# Sequence Changes in a Helical Minibinder Against the Kinase BSK

The target is the serine/threonine-protein kinase BSK from Brassica, in a sequence that may represent one domain of the protein. BSK kinases are known for relaying brassinosteroid hormone signals in plants. Every structure and every binding outcome below is computed, not measured in a laboratory.

The target sequence is: MDWEWCDCGFALMGSMFYFANAAECYSQFIEGGTMVSPTVYARRSLCHLMNDKPQEALNDAMQAQVISPAWHIASYLQAVALSALGQENEAHAALKDGSMLESKRNAL

The starting design, a minibinder of 75 residues, is: MNFLELLKELFKEVFKIIAEGLDAEELEKELSSVLKEEENSESFKSASKEIQSKVVAIWYELKEDIVKEARAREN

In its modelled pose, the starting design lays two helices against the target. On helix 1, F3, L4 and L7 meet the target's V80, with F3 also reaching L95 and L4 reaching L49. K8 forms a salt bridge with the target's D52, F11 packs against L46 and M50, and F15 sits by M13 and F19. On helix 4, K54 pairs with the target's E102, I58 covers I73 and Y76, and D65 pairs with R43. Near the end of that helix, R73 pairs with the target's D7, while the negatively charged E69 lies close to the same aspartate.

Each design below is compared with the reference, meaning the best design so far.

## 1. Positions 4, 7, 12 and 66

The replacements are L4→Y, L7→M, K12→R and I66→V. In the reference, L4 packs on the target's L49 and V80, and L7 on V80. K12 and I66 only graze M50 and F10.

The combination is evaluated for its effect on binding to the target, and the predicted call is strongly unfavorable. The reference stays as it is. The model settles on no reliable pose, so the new contacts are unknown. One possible reason is that tyrosine brings extra bulk and a polar hydroxyl to a nonpolar site.

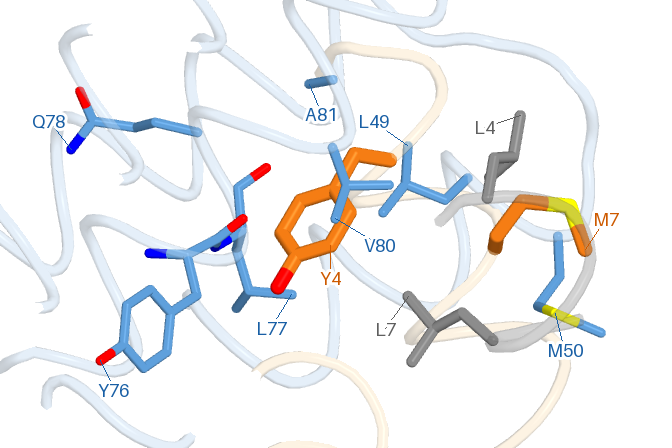
Close-up of L4→Y and L7→M laid onto the earlier pose, with old side chains in gray, new ones in orange and target residues, including L49, M50 and V80, in blue. Dashes in these pictures mark polar contacts in a single prediction; the description keeps to bonds found in a majority of the models.

## 2. Positions 8, 12 and 58

The replacements are K8→E, K12→Y and I58→A. K8 packs on the target's M50 and forms a salt bridge with D52, K12 lies at the edge of M50, and I58 packs on I73 and Y76.

Predicted binding strength for this variant seems much lower than for the reference, which is retained. No trustworthy placement emerges. K8→E probably contributes, since it sets a negative charge where the reference pairs a positive one with D52.

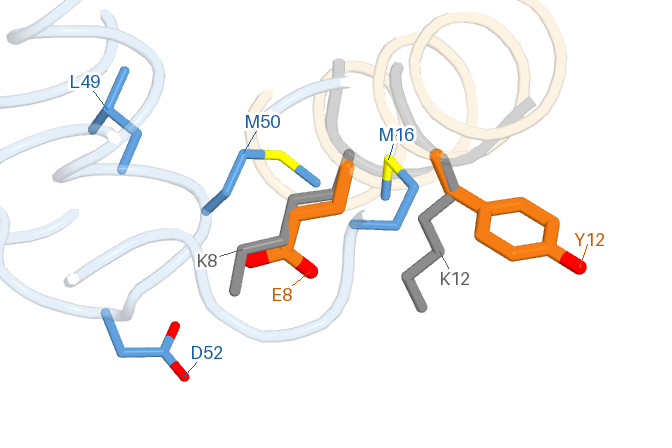
Close-up of K8→E and K12→Y laid onto the earlier pose, with the target's L49, M50 and D52.

## 3. Positions 8, 12, 66 and 69

The replacements are K8→Y, K12→R, I66→L and E69→D. K8 again supplies the salt bridge to the target's D52. K12 and I66 make only marginal contact, and E69 packs on F10 while facing the like charge of D7.

With these replacements in place, the target is predicted to be engaged far worse than by the reference, which is unchanged. The binding pose is left unresolved. A plausible reason is charge: tyrosine cannot pair with D52 as lysine does, and aspartate keeps the negative charge near D7.

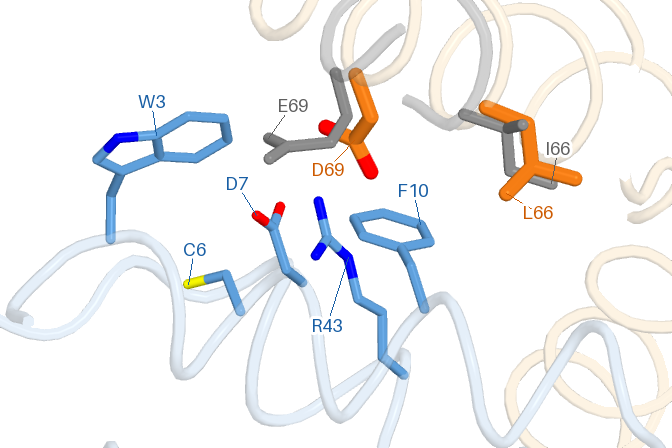
Close-up of E69→D and I66→L laid onto the earlier pose, with the target's D7, F10 and R43.

## 4. Positions 1, 19, 54 and 66

The replacements are M1→S, A19→S, K54→F and I66→S. M1 packs on the target's S83, A19 has no lasting contact, and I66 skims F10. K54 does the most: it packs on Y76 and L95, hydrogen-bonds to Y76 and S99, and forms a salt bridge with E102.

The predicted call on binding is strongly unfavorable, and the reference carries on. The model cannot place this variant with confidence. The loss of the charge that pairs with E102 is a likely factor, because phenylalanine is uncharged.

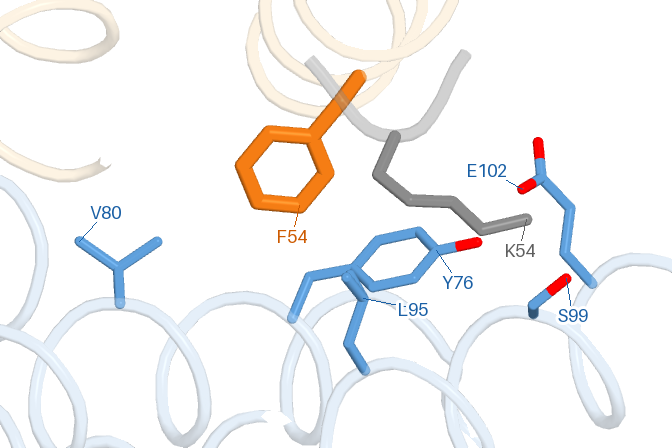
Close-up of K54→F, with the target's Y76, L95, S99 and E102.

## 5. Positions 3, 4 and 19

The replacements are F3→L, L4→F and A19→Q. F3 packs on the target's V80 and L95, L4 on L49 and V80, and A19 on nothing consistently.

Predicted binding strength for this design seems lower than for the reference, which stays in place. Here the pose is resolved. L3 keeps V80 but loses L95, while F4 keeps both old partners and adds A84. Q19 packs on G14 and S15, and its side chain hydrogen-bonds to the backbone of G14. The lost L95 contact may matter, but the gains elsewhere leave the result largely unexplained.

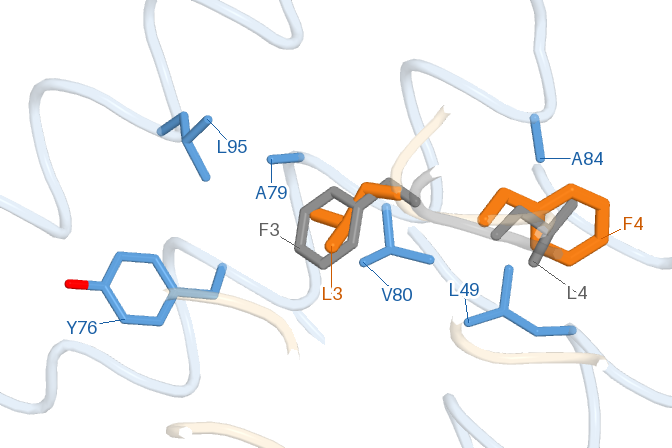
Close-up of L4→F and F3→L, with the target's L49, V80, A84 and L95.

## 6. Positions 1, 62 and 66

The replacements are M1→I, L62→T and I66→L. M1 packs on the target's S83, whereas L62 and I66 lightly brush L46 and F10.

With these replacements, the target is predicted to be engaged far worse than by the reference, so none is kept. No dependable pose is found. The earlier contacts are too slight to explain so large a drop.

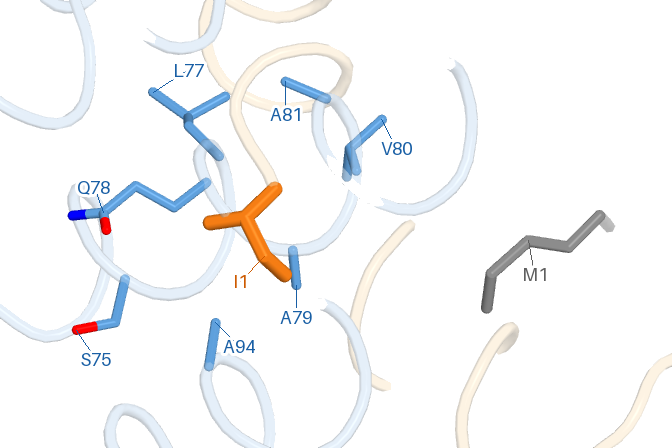
Close-up of M1→I laid onto the earlier pose, with the target's S75, L77 and V80 among the residues drawn.

## 7. Positions 3, 19 and 54

The replacements are F3→L, A19→T and K54→H. F3 touches the target's V80 and L95, A19 makes no stable contact, and K54 links Y76, L95, S99 and E102.

The combination is evaluated for its effect on binding, and the predicted call is strongly unfavorable. The reference remains. The pose shifts: L3 keeps only L95, and K8 no longer packs on M50. T19 gains packing on F10 and Y18, plus hydrogen bonds to Y18 from both its side chain and its backbone. H54 retains only a hydrogen bond to E102. Histidine is usually neutral near physiological pH, which may explain the weaker hold at that site.

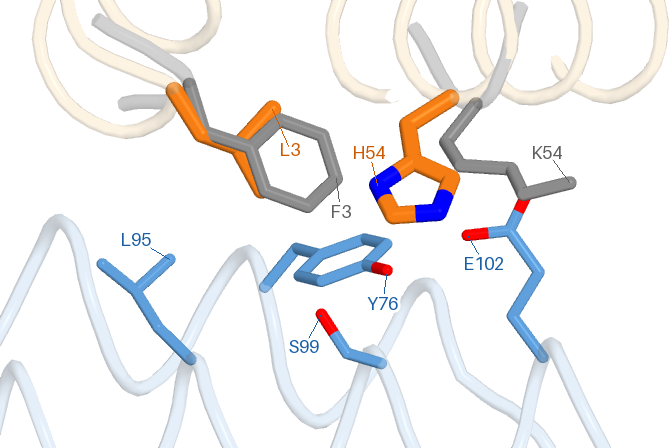
Close-up of K54→H and F3→L, with the old binder laid onto the new pose and the target's Y76, L95, S99 and E102.

## 8. Positions 4, 15 and 65

The replacements are L4→A, F15→R and D65→E. L4 packs on the target's L49 and V80, F15 on M13 and F19, and D65 forms a salt bridge with R43.

Predicted binding strength seems much lower than for the reference, which is kept. The variant yields no pose that can be relied on. F15→R may be costly because it puts a charge beside nonpolar M13 and F19.

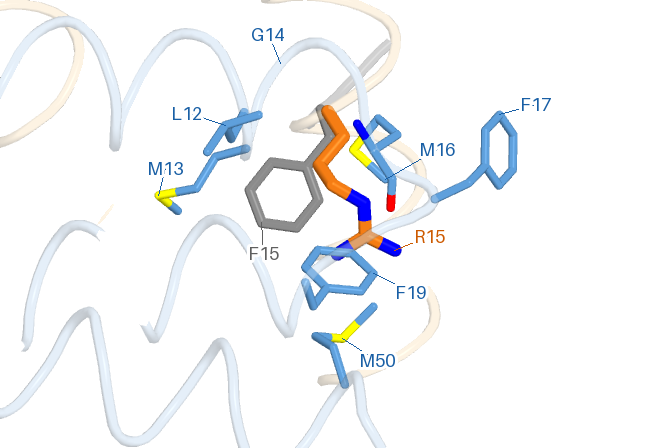
Close-up of F15→R laid onto the earlier pose, with the target's M13, F17 and F19 among the residues drawn.

## 9. Positions 11, 15 and 54

The replacements are F11→L, F15→W and K54→R. F11 packs on the target's L46 and M50, F15 on M13 and F19, and K54 on Y76 and L95, with its salt bridge to E102.

With this set in place, the target is predicted to be engaged far worse than by the reference, which is not altered. The pose shifts. L11 trades M50 for L77, and W15 spreads over Y18, F19, A22, Y26, R43, L46 and C47. R54 keeps only the hydrogen bond to S99. Broader contact at position 15 evidently does not rescue the design, and the lost ion pair with E102 may be part of the reason.

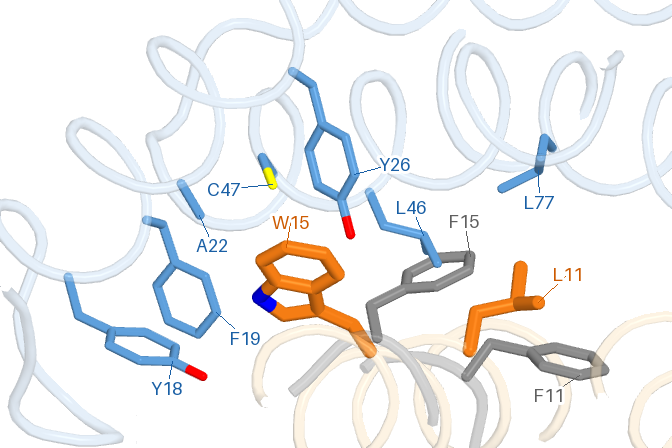
Close-up of F15→W and F11→L, with the old binder laid onto the new pose and the target's F19, Y26, L46 and L77 among the residues drawn.

## 10. Positions 8, 50, 51 and 54

The replacements are K8→Q, E50→L, I51→L and K54→F. K8 and K54 pair with the target's D52 and E102, E50 packs on L95, and I51 makes no steady contact.

The predicted call is strongly unfavorable, and the reference holds. The model offers no firm pose. The simplest inference is electrostatic, since both lysine charges facing acidic residues are gone.

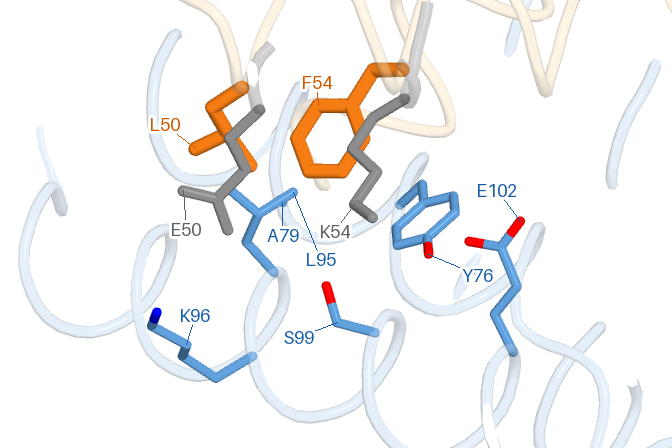
Close-up of K54→F and E50→L laid onto the earlier pose, with the target's Y76, L95, S99 and E102.

## 11. Positions 4, 8 and 66

The replacements are L4→A, K8→Y and I66→E. L4 covers the target's L49 and V80, K8 pairs with D52, and I66 sits at the margin of F10.

Predicted binding strength seems much lower than for the reference, which is carried on as before. The position of the binder remains uncertain. Alanine is small and probably covers L49 and V80 less well, though the other two changes could also contribute.

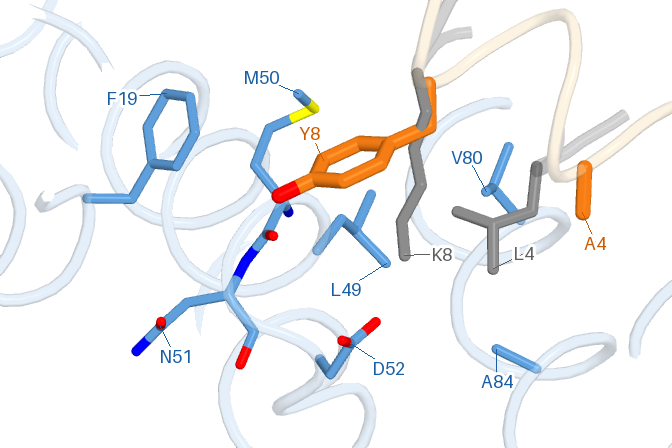
Close-up of K8→Y and L4→A laid onto the earlier pose, with the target's L49, M50, D52 and V80.

## 12. Positions 15, 18, 66 and 69

The replacements are F15→Y, I18→L, I66→F and E69→T. F15 packs on the target's M13 and F19, I18 and I66 barely reach F10, and E69 packs on F10 near the like charge of D7.

With these replacements, the target is predicted to be engaged better than by the reference. All four are carried forward, and this design becomes the new reference. Y15 packs on M13, G14 and Y18, L18 on F10, and F66 on F10, M13 and R43. T69 keeps F10 and hydrogen-bonds to R43. The gain may reflect fuller nonpolar contact around F10 together with the removal of a negative charge near D7, but the four effects cannot be separated.

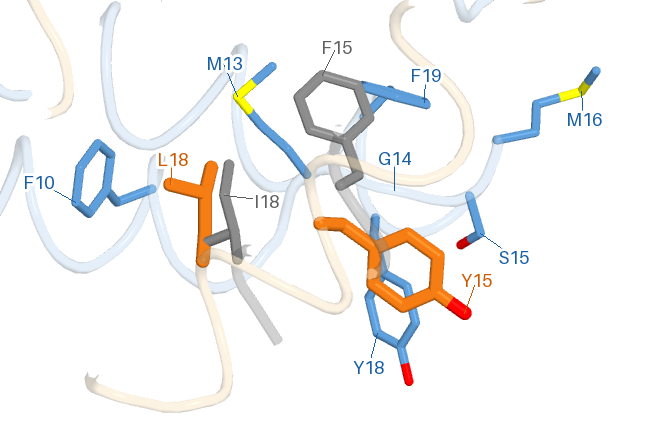
Close-up of F15→Y and I18→L, with the target's F10, M13, G14 and Y18.

## 13. Positions 3, 61 and 62

The replacements are F3→M, E61→A and L62→H. In the new reference, F3 packs on the target's A79, V80 and L95, E61 on W71 and I73, and L62 on L46.

The set is evaluated for its effect on binding, and the predicted call is strongly favorable. All three replacements are carried forward, giving a new reference. M3 keeps all three partners of F3, and A61 keeps I73 but not W71. H62 packs on A42, R43 and L46, and its side chain hydrogen-bonds to the backbone of A42. The pose also shifts, so that Y15 packs on F19 and A22 and hydrogen-bonds to Y26, while D65 loses its hydrogen bond to T39. Histidine's mix of polar and aromatic character may suit its site, though its share of the gain is not isolated.

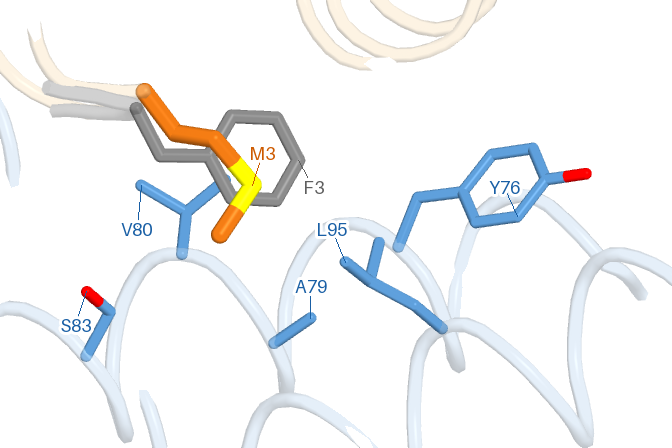
Close-up of F3→M, with the target's Y76, A79, V80 and L95.

## 14. Positions 20, 57, 58 and 62

The replacements are E20→R, A57→I, I58→H and H62→Y. E20 has no stable contact, A57 packs on the target's Y76, and I58 on Y76 and L77. H62 holds A42, R43 and L46.

Predicted binding strength seems much lower than for the reference, which stands. No convincing pose is obtained. I58→H may be unfavorable because it places a more polar side chain against Y76 and L77.

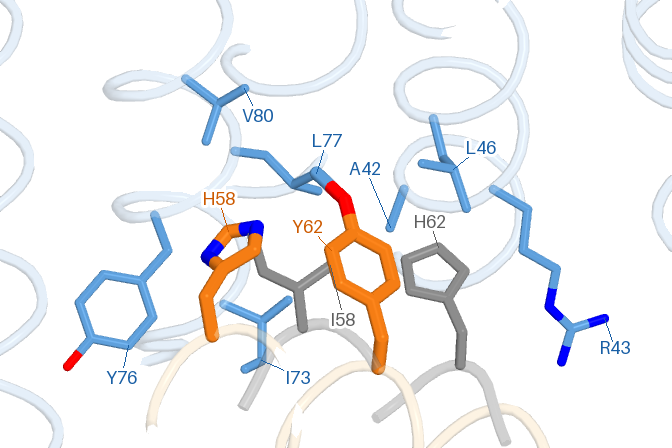
Close-up of H62→Y and I58→H, with the target's A42, R43, L46, Y76 and L77.

## 15. Positions 4, 61, 65 and 69

The replacements are L4→N, A61→K, D65→N and T69→V. L4 packs on the target's L49 and V80, and A61 on I73. D65 packs on T39 and pairs with R43, to which T69 also hydrogen-bonds.

With these in place, the target is predicted to be engaged far worse than by the reference, which is unaffected. The model commits to no pose. Around R43, asparagine lacks the charge of aspartate and valine cannot hydrogen-bond through its side chain, a likely but unisolated cause.

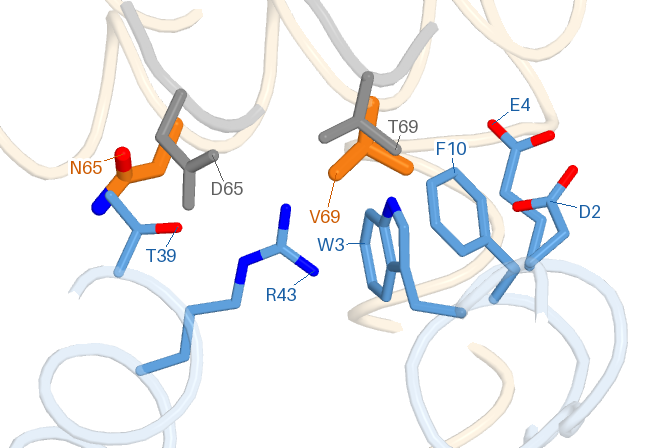
Close-up of T69→V and D65→N laid onto the earlier pose, with the target's F10, T39 and R43.

## 16. Positions 15, 18 and 62

The replacements are Y15→L, L18→I and H62→R. Y15 packs on the target's Y18, F19, A22, Y26 and C47 and hydrogen-bonds to Y26. L18 packs on F10, and H62 on A42, R43 and L46.

The predicted call is strongly unfavorable, and the reference is maintained. The interface cannot be modelled reliably. Leucine has neither the aromatic ring nor the hydroxyl of tyrosine, which may weaken contact with this aromatic part of the target.

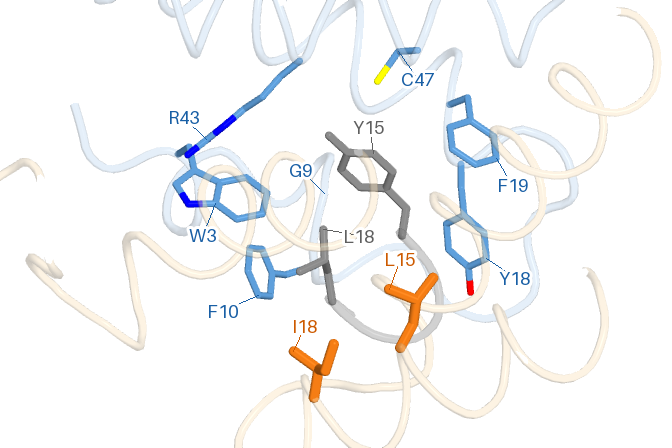
Close-up of Y15→L and L18→I laid onto the earlier pose, with the target's F10, Y18, F19 and C47.

## 17. Positions 4, 7, 12 and 66

The replacements are L4→N, L7→M, K12→S and F66→I. L4 packs on the target's L49 and V80, L7 on L46 and V80, and F66 on R43. K12 only skirts F19 and M50.

Predicted binding strength seems much lower than for the reference, which continues unchanged. Again the pose is not defined. Asparagine's polar amide is a poor match for L49 and V80, which may account for part of the loss.

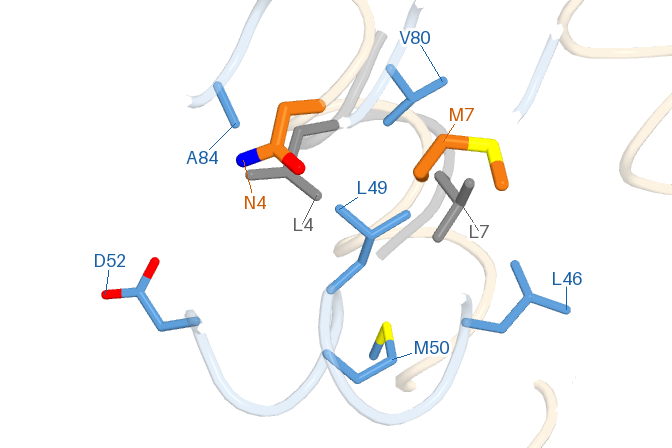
Close-up of L7→M and L4→N, with the target's L46, L49 and V80.

## 18. Positions 8, 15, 61 and 66

The replacements are K8→I, Y15→W, A61→S and F66→M. K8 packs on the target's M50 and pairs with D52, and Y15 fills the site around Y18, F19 and Y26. A61 packs on I73 and F66 on R43.

With this set, the target is predicted to be engaged far worse than by the reference, which is preserved. The binder's placement is unresolved. Isoleucine could still meet M50 but cannot pair with D52, so lost charge is one probable factor.

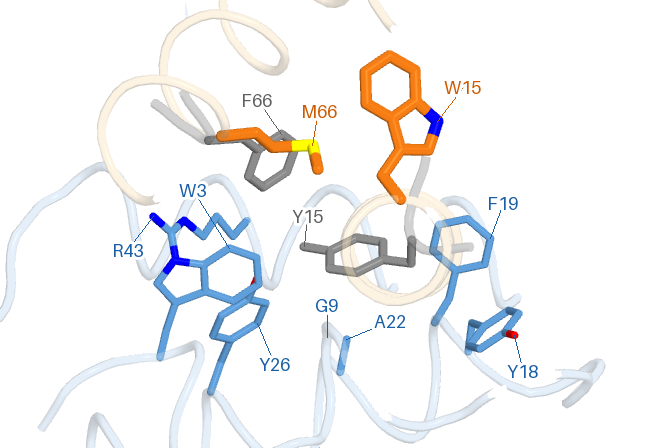
Close-up of Y15→W and F66→M laid onto the earlier pose, with the target's Y18, F19, Y26 and R43.

## 19. Positions 65, 70 and 73

The replacements are D65→E, A70→L and R73→P. D65 packs on the target's T39 and pairs with R43, A70 has no steady contact, and R73 comes only marginally near D2.

The combination is evaluated for its effect on binding, and the predicted call is strongly unfavorable. The reference is not replaced. E65 keeps both the packing on T39 and the salt bridge with R43, while L70 and P73 make no steady contact. Y15 no longer packs on Y26. These small differences do not explain the size of the drop, although proline's poor fit within a helix may play a part.

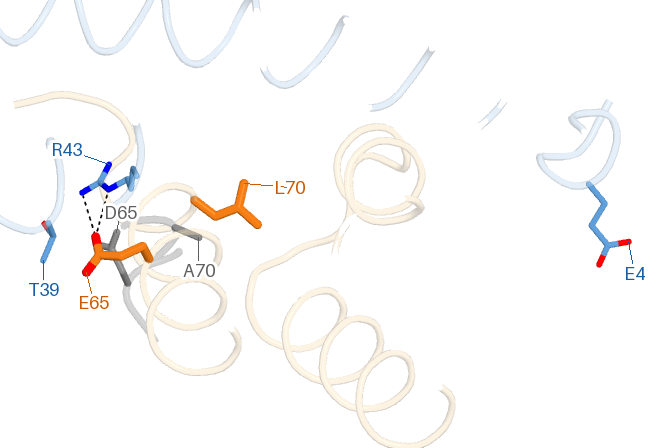
Close-up of D65→E and A70→L, with the target's E4, T39 and R43.

## The final design

The best design overall is that of section 13, which combines F3→M, F15→Y, I18→L, E61→A, L62→H, I66→F and E69→T. It is predicted to bind far better than the starting design, and its interface is modelled with confidence. Its sequence is: MNMLELLKELFKEVYKILAEGLDAEELEKELSSVLKEEENSESFKSASKEIQSKVVAIWYAHKEDFVKTARAREN

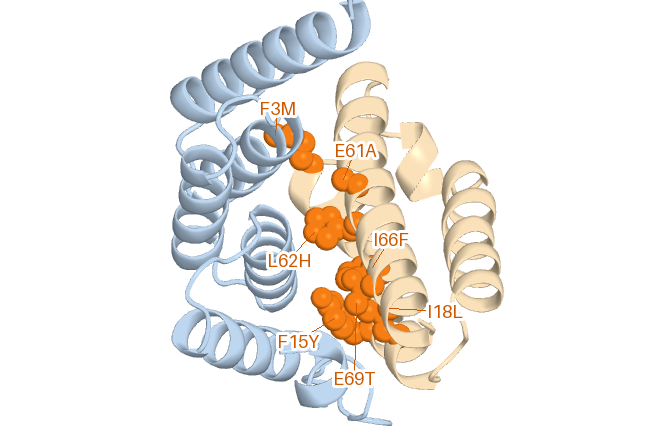
The whole final complex, with the target in pale blue, the binder in pale orange and the side chains that differ from the start as orange spheres.

## What this target wants from a binder

The predictions favor a nonpolar face on helix 1. M3, L4, L7 and F11 cover the target's L46, L49, M50, A79, V80 and L95. At position 4, leucine outlasts aromatic, small and polar alternatives, and at position 3, methionine arrives with a gain while leucine appears only in weaker designs. Position 15 favors tyrosine, which packs among Y18, F19, A22 and Y26 and hydrogen-bonds to Y26. Arginine, leucine and tryptophan there all belong to poorer designs, even where tryptophan makes many contacts.

Charge matters at the edges. K8 faces D52 and K54 faces E102, and no design that replaces either lysine improves, including the one with arginine at position 54. D65 faces R43, yet glutamate fares poorly there even when the salt bridge survives, so charge alone may not be enough.

On helix 4, the predictions favor isoleucine at 58, alanine at 61, histidine at 62, phenylalanine at 66 and threonine at 69. What they advise against is polar or undersized residues facing L49 and V80, loss of the lysine charges, and negative charge at position 69 near D7. Because the replacements were always tested in groups, these remain preferences of the predictions, not proven effects of single residues.